# Reading a minibinder interface side chain by side chain

The target is 2-C-methyl-D-erythritol 4-phosphate cytidylyltransferase from Chloroflexota: MYMTISAVIVAAGKSSRMDGANKIFSELNGESVLSYSLKVFTQRDIFQEIALVVSEFDYDKTCEYLKRFEEHNILLVTGGPRRQDSVKKGLDSLTKTSFVAIHDAARPCVSKEIIDQGIKVVSEYGSAIPVIPITSTIKLVDESGFILNTLDRNNLFEAQTPQFFNYEMIMKIHKNIVDSCTDDANMAELSGKDIKTFDGHPSNIKITSKSDLILAERFLEGQ

The starting design is an 84-residue minibinder: MAEEVLRYVREGDFDRANALAHELHRKAGAIIMHSKPLQEAYQRIMKRIMDAISAEDREEAARLLESEEFRRLQEAVEEYARSQ

Backbone model:
């Protein structure tokens, strides 16, 4: 059996919502955020399966959007209460594979180049996390809102998605870790794994507000 | 298409069996997506079939593909498609 890769695309939970609606249904240049996030994976023949994880509330609406992707292996999966629970449900739905890419559906601007580089790095190191350097000053603040100190931003990076892992490794981690984690790399770190980074891109933004939609449209036009 | 997957399994051609099983799952999944109970049942058995093929477990893959459970689910997909 040749080396294989599958994807989990996460679109569940409260952080997916903007004005009470899931932002994956917002339009960018006449196409949904969801469409852009799916296309980068479906345009590549290398992805064996794609699990799209949504809340139960969004399930039926998502089915309608997926009709245009019926020629691809997209598994629609109902998520859980935390992002990591939704990722686990997506991972559990996949058949056995060598590697997996875990991606936020709210990052519609991810490029082919990031996908290609992630595949290259995960094949060599067993993990591949896209990062960009922190350019703003970072302050540590207490519960009362007073600055405790300024962090040294040298070697501080912002993590993006897709995050790539050996499938068996990340499956085990999700099965064993119950503590809340910020991303899949965080869970792997807590398990004592060495996690490899690669260069992300500033255009690979996560949509969190209406202004991000405008910015995303501009980035997609430059692609 | 299910019979063709079984043929490749019997022949030991696990690469072709794997590719065709994924195609079968994709096409059936698109048809039944709006029926959550049927979609979930079909996904469960297809995962078992494809995992067996990936493990090159000829006997288990064939057993699942010939199972009454799989036959009934294939018929349910066809009936659902006709009702649409």
């Amino acid at each position: 059996m040749y080396m294989t890769i599958s994807a989990v695309i996460v679109a569940a939970g409260k952080s997916s919502r903007m004005d009470g609606a899931n932002k994956i249904f917002s339009e960018l240049n006449g196409e949904s955020v969801l469409s852009y996030s799916l296309k980068v994976f479906t345009q590549r023949d290398i992805f064996q399966e794609i699990a799209l994880v949504v809340s139960e509330f969004d399930y039926d609406k998502t089915c309608e959007y997926l009709k245009r992707f019926e020629e691809h292996n997209i598994l629609l999966v109902t998520g859980g209460p935390r992002r990591q629970d939704s990722v686990k449900k997506g991972l559990d739905s996949l058949t056995k594979t060598s590697f997996v890419a875990i991606h936020d559906a709210a990052r519609p601007c991810v490029s082919k180049e990031i996908i290609d580089q992630g595949i290259k790095v995960v094949s060599e190191y067993g993990s591949a996390i896209p990062v960009i350097p922190i350019t703003s000053t970072i302050k540590l603040v207490d519960e009362s809102g007073f600055i405790l100190n300024t962090l040294d931003r040298n070697n501080l990076f912002e993590a993006q998605t897709p995050q790539f892992f050996n499938y068996e490794m990340i499956m085990k981690i999700h099965k064993n870790i119950v503590d809340s984690c910020t991303d899949d790399a965080n869970m792997a770190e807590l398990s004592g794994k060495d996690i490899k980074t690669f260069d992300g891109h500033p255009s690979n933004i996560k949509i969190t507000s209406k202004s991000d939609l405008i910015l995303a449209e501009r980035f997609l036009e430059g692609q | 298409m299910a019979e063709e997957v079984l043929r490749y399994v019997r022949e030991g051609d696990f690469d072709r069996a794997n590719a065709l099983a994924h195609e079968l799952h994709r096409k059936a999944g698109a048809i039944i997506m709006h029926s959550k109970p049927l979609q979930e049942a079909y996904q469960r058995i297809m995962k078992r079939i494809m995992d067996a093929i990936s493990a090159e477990d000829r006997e288990e893959a064939a057993r699942l593909l010939e199972s009454e459970e799989f036959r009934r689910l294939q018929e349910a997909v066809e009936e659902y498609a006709r009702s649409q």

The binder's second and third helices face the site. On the target, it includes a largely hydrophobic patch (Y59, C63, L66, L76), an acidic loop (E70 to N73), and a polar edge where Q48 and E49 lie near T95 and K96.

All structures and binding outcomes here are computed predictions, and none comes from an assay. Each mutant is made from the running best and compared with it.

## Helix 2 and the turn into helix 3

Problem: What happens with two binder replacements, R to V at position 26 and K to F at position 47?

Solution: The mutant ranks lower. The binder's R26 and K47 originally hydrogen-bond to the backbones of target E70 and L94, respectively. Neither new side chain can do that, but there is no reliable pose, and the two effects cannot be separated.

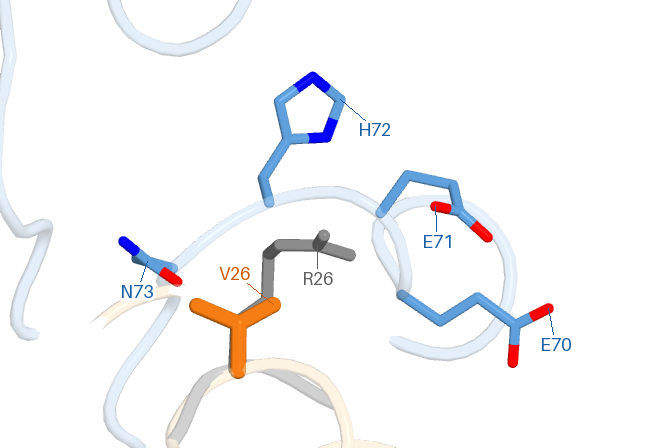
R to V at position 26 is overlaid on the earlier pose, with the old side chain gray, the new one orange and target E70 to N73 blue. Each close-up shows one of several predicted models, with close polar atoms joined by dashes; some don't hold up in repeat predictions, and the text doesn't count them.

Problem: How does H to K at position 22 fare?

Solution: Predicted binding is reduced. The histidine rests against target Q48 and E49. Lysine might seem a natural partner for that glutamate, but the model cannot place this mutant confidently, leaving the cause unclear.

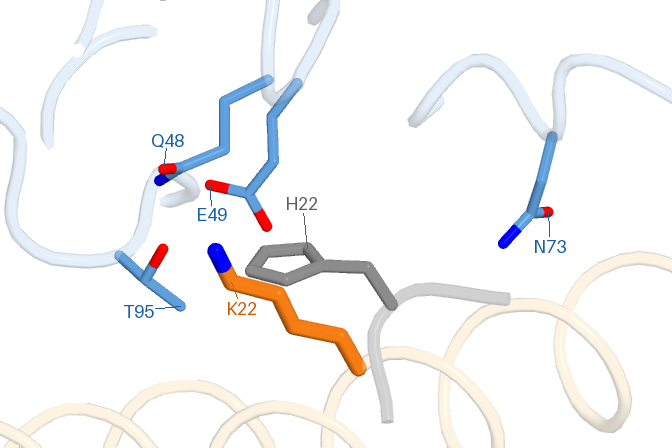
H to K at position 22 appears beside target Q48 and E49.

Problem: What about D to L at position 15 with R to H at position 26?

Solution: The calculation disfavors the pair and finds no dependable pose. Binder D15 only grazes target M1, whereas R26 lies along the acidic loop. Losing arginine's reach and charge is the likelier cost, though neither replacement is tested alone.

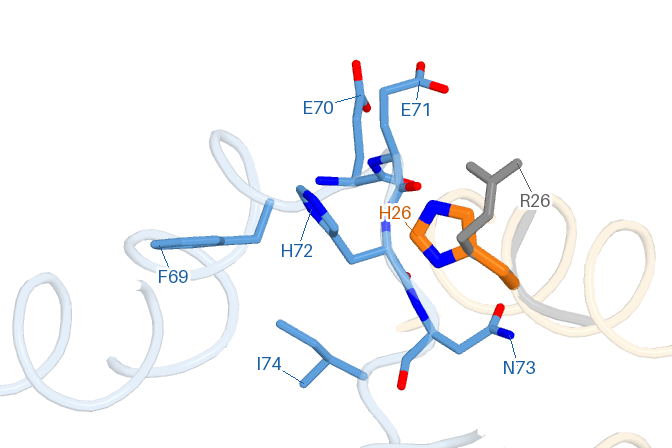
R to H at position 26 is overlaid on the earlier pose near target F69 to I74.

Problem: What does M to F at position 33 do?

Solution: It is predicted to weaken binding. The methionine nestles against target C63, L66 and L76. A rigid ring may fit there less easily than a flexible chain, although the mutant's placement is uncertain.

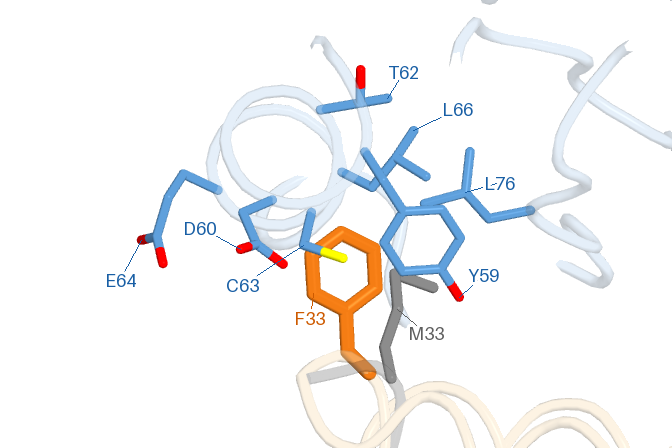
M to F at position 33 is overlaid on the earlier pose near target C63, L66 and L76.

Problem: Early in helix 3, how does K to Y at position 36 compare?

Solution: By the model, this mutant is less likely to bind. The lysine lies against target Y59. Two tyrosines could stack in principle, but no trustworthy pose emerges to support that.

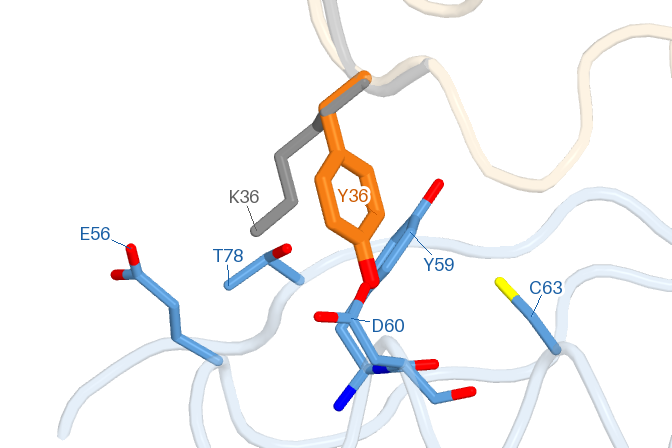
K to Y at position 36 is overlaid on the earlier pose near target E56, Y59 and T78.

Problem: What follows from R to K at position 26?

Solution: Predicted binding is essentially unchanged, so the starting design remains the running best. Lysine keeps the contacts with target E71, H72 and N73, while its hydrogen bond moves from the backbone of E70 to that of E71. The loop appears to accept either long, positive side chain.

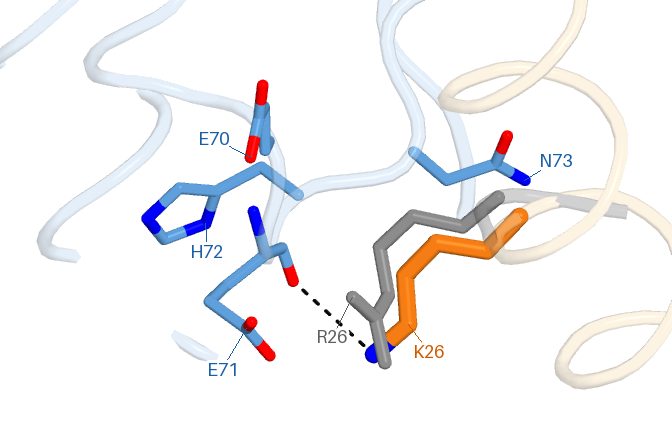
R to K at position 26 is shown with target E70 to N73.

## The rim of helix 3

Problem: What is the effect of S to V at position 54?

Solution: The mutant ranks higher and becomes the running best. Serine brushes target M1 and K96, and valine adds an equally light touch on T95. A little more nonpolar surface may help, but such faint contacts hardly explain the gain.

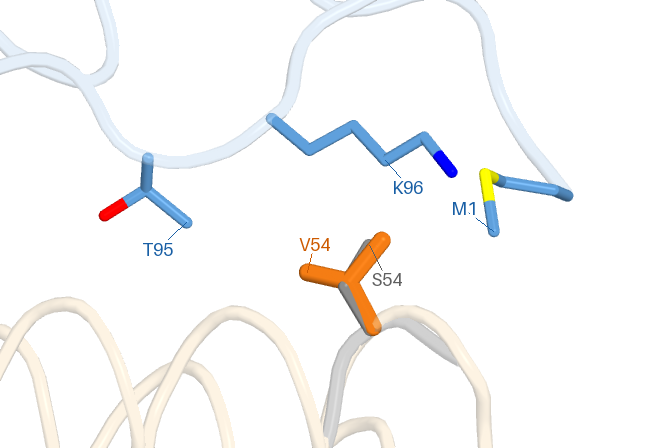
S to V at position 54 appears with target M1, T95 and K96.

## The binding face of helix 2

Problem: With V54 in place, how does R to Y at position 26 fare?

Solution: It is strongly disfavored by the calculation. In this running best, the arginine forms a salt bridge with target E71. Neutral tyrosine cannot supply that pairing, and the mutant has no convincing pose.

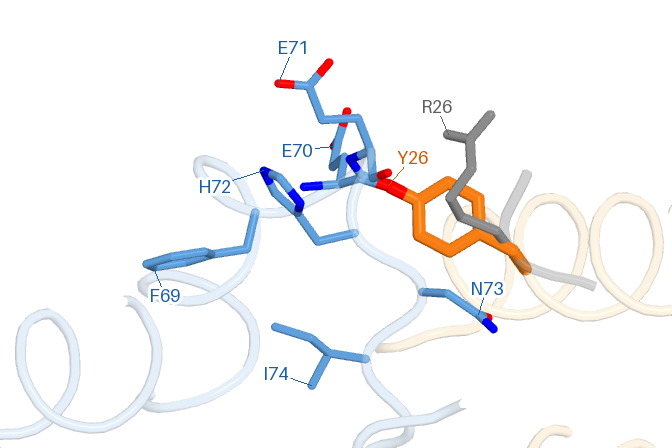
R to Y at position 26 is shown beside target F69 to I74.

Problem: What comes of M to Q at position 33 plus H to F at position 34?

Solution: Predicted binding is greatly reduced. Binder M33 touches target C63 and L66, and H34, in the adjoining loop, also meets C63. Polar glutamine may suit this patch poorly, but the new geometry is uncertain and either replacement could be responsible.

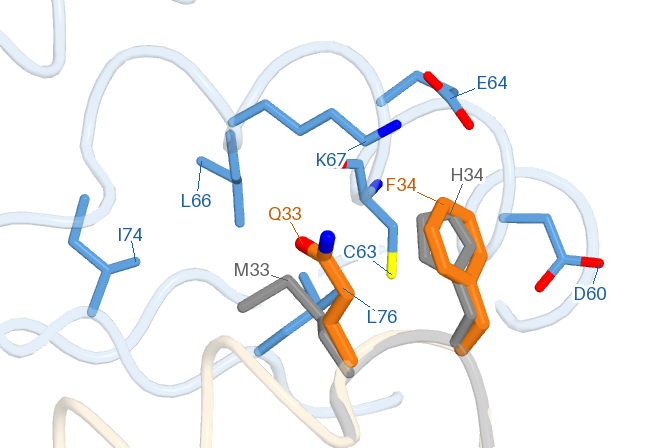
M to Q at position 33 and H to F at position 34 appear near target C63, E64 and L66.

Problem: Where does H to M at position 22 rank?

Solution: It ranks far higher and is carried forward. Methionine gives up a hydrogen bond to target N73 but still lies against Q48 and E49, perhaps fitting their carbon atoms better than a ring does. Elsewhere, binder Q43 gains a hydrogen bond to the backbone of target L76.

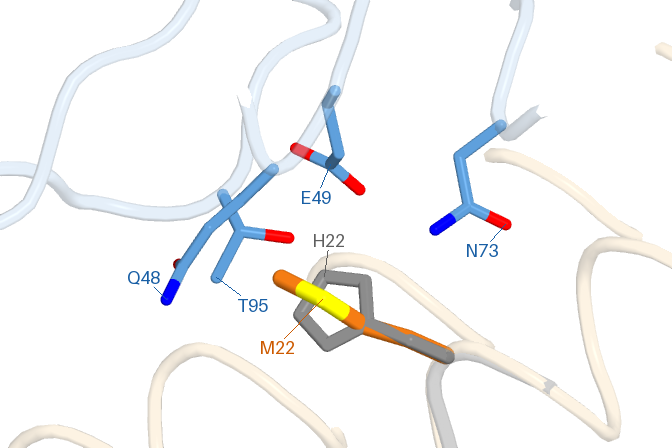
H to M at position 22 is drawn with target Q48, E49 and N73.

Problem: And M to R at position 22?

Solution: The model makes this mutant much less likely to bind. Arginine adds a salt bridge to target E49 and a hydrogen bond to T95. However, binder M33 and Q43 lose hydrogen bonds to target Y59 and L76, and binder K47 leaves target D92. Accommodating arginine may shift the binder enough to outweigh its local gains.

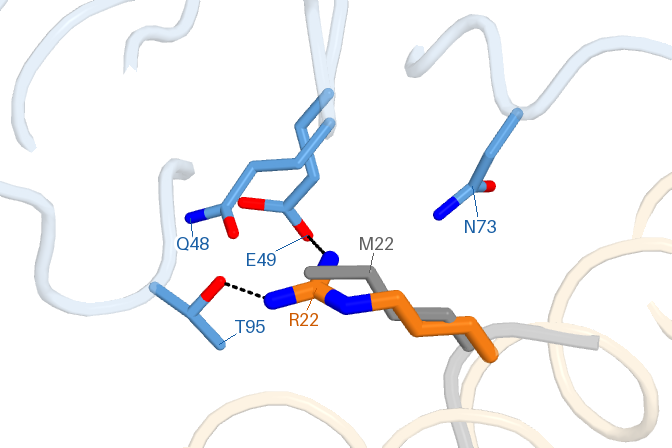
M to R at position 22 is shown near target Q48, E49 and T95.

Problem: What happens with R to A at position 26 and A to S at position 30?

Solution: The pair ranks far lower, with no reliable pose. Alanine cannot reproduce arginine's hydrogen bond to the backbone of target E70, and serine adds polarity where binder A30 touches that same residue. Their separate costs are unknown.

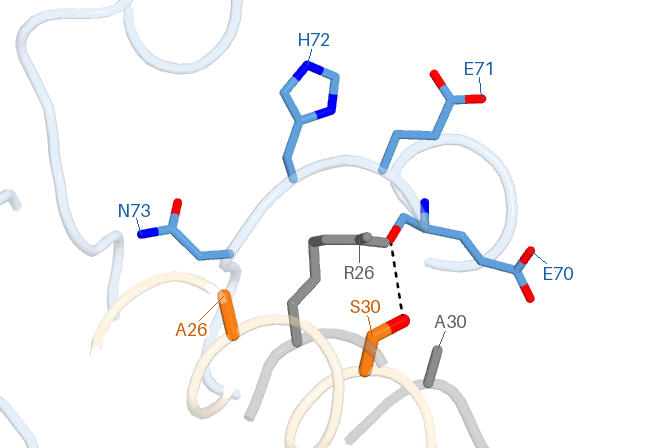
R to A at position 26 and A to S at position 30 appear with target E70 to N73.

## Helix 3 and the interface margins

Problem: What does M to K at position 50 change?

Solution: Predicted binding is greatly improved, and K50 joins V54 and M22 in the running best. Lysine keeps the contact with target T95 and adds a salt bridge to E49, while binder M22 shifts from target Q48 to T95. A positive charge seems better placed to reach E49 from here than from position 22.

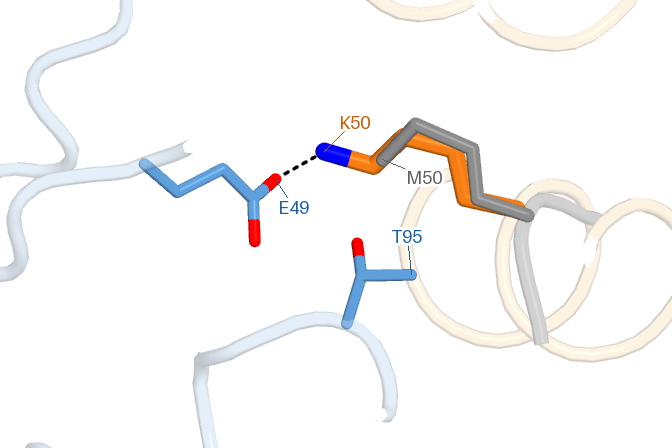
M to K at position 50 is drawn beside target E49 and T95.

Problem: How do N to L at position 18 and Q to N at position 39 fare together?

Solution: The calculation favors them, and both are kept. On helix 2, leucine skims target M1 and Q48, where asparagine has no lasting contact. On helix 3, N39 preserves glutamine's hydrogen bonds to target Y59 and the L76 backbone. Binder M22 also regains target Q48. Neither replacement can take the credit alone.

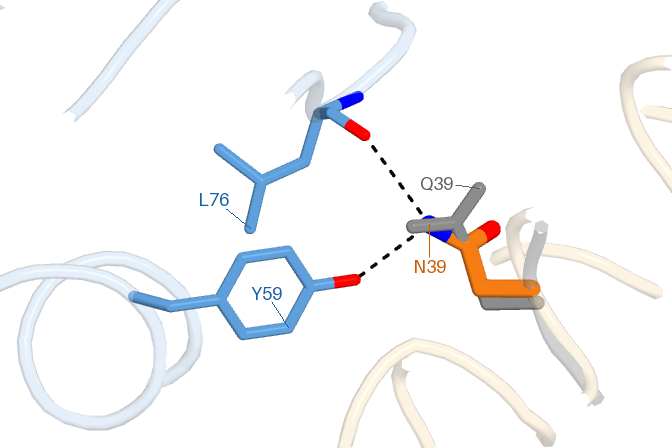
Q to N at position 39 appears with target Y59 and L76.

Problem: What about Q to I at position 43?

Solution: The mutant ranks about level, so Q43 stays. Isoleucine trades the hydrogen bond to target L76 for packing against L75 and S93. Binder H25 also meets target L75, and binder E40 hydrogen-bonds to target T78. The gains and the loss may roughly cancel.

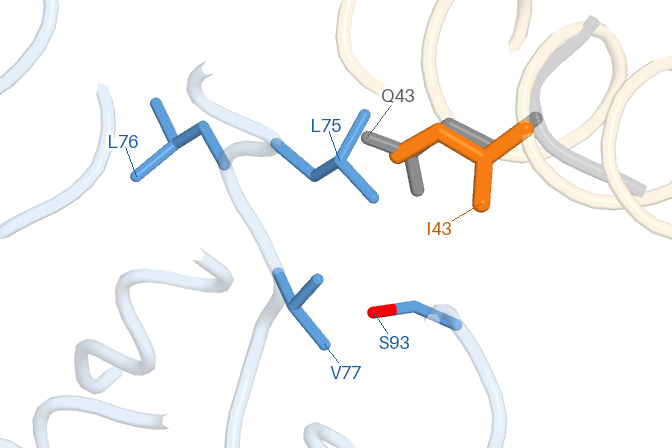
Q to I at position 43 is shown with target L75, L76 and S93.

Problem: In the loop after helix 3, what does E to L at position 56 do?

Solution: Predicted binding is about the same, and the replacement is not kept. Neither side chain makes a consistent contact with the target, which probably explains the indifference.

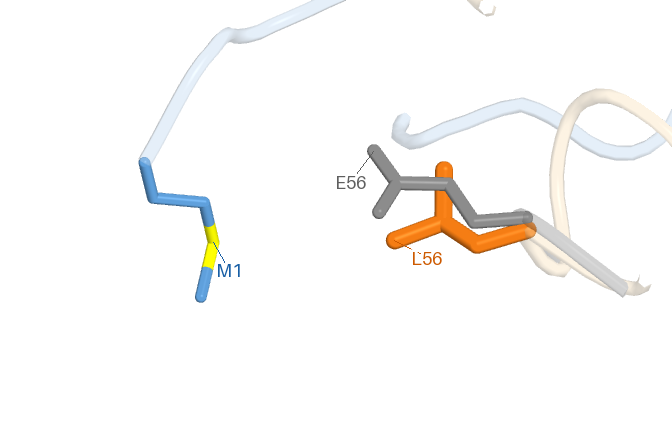
E to L at position 56 is drawn with target M1.

## The target's acidic loop

Problem: On the present running best, how does R to Y at position 26 compare?

Solution: It is predicted to weaken binding sharply, so R26 stays. Tyrosine lies against target E71, H72 and N73 but lacks arginine's charge and its hydrogen bond to the E70 backbone. Packing alone appears insufficient here.

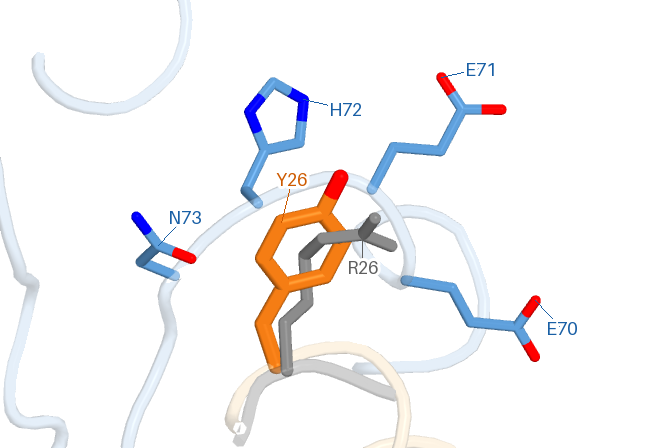
R to Y at position 26 appears beside target E70 to N73.

## The whole interface

The overall best design, which ranks far higher than the start, is: MAEEVLRYVREGDFDRALALAMELHRKAGAIIMHSKPLNEAYQRIMKRIKDAIVAEDREEAARLLESEEFRRLQEAVEEYARSQ

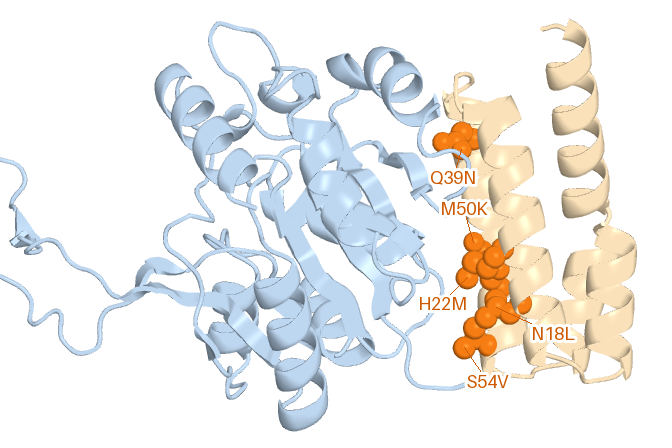
The final complex shows the target in pale blue and the binder in pale orange, with the replaced side chains as orange spheres.

This binder carries L18, M22, N39, K50 and V54, with L18 and N39 supported only as a pair.

At the target's polar edge, the predictions favor flexible, uncharged methionine at binder position 22, lysine at 50 to pair with target E49, and valine over serine at 54. At the acidic loop, they favor a long, positive side chain at position 26. Around the hydrophobic patch, they favor keeping binder M33 and K36, with H34 alongside. Binder N39, Q43, K47 and D51 provide modelled hydrogen bonds to the target backbone, though position 43 also tolerates isoleucine.

The calculations argue against lysine or arginine at position 22, tyrosine at 26 or 36, and phenylalanine at 33. They favor a new salt bridge where the rest of the interface stays largely intact.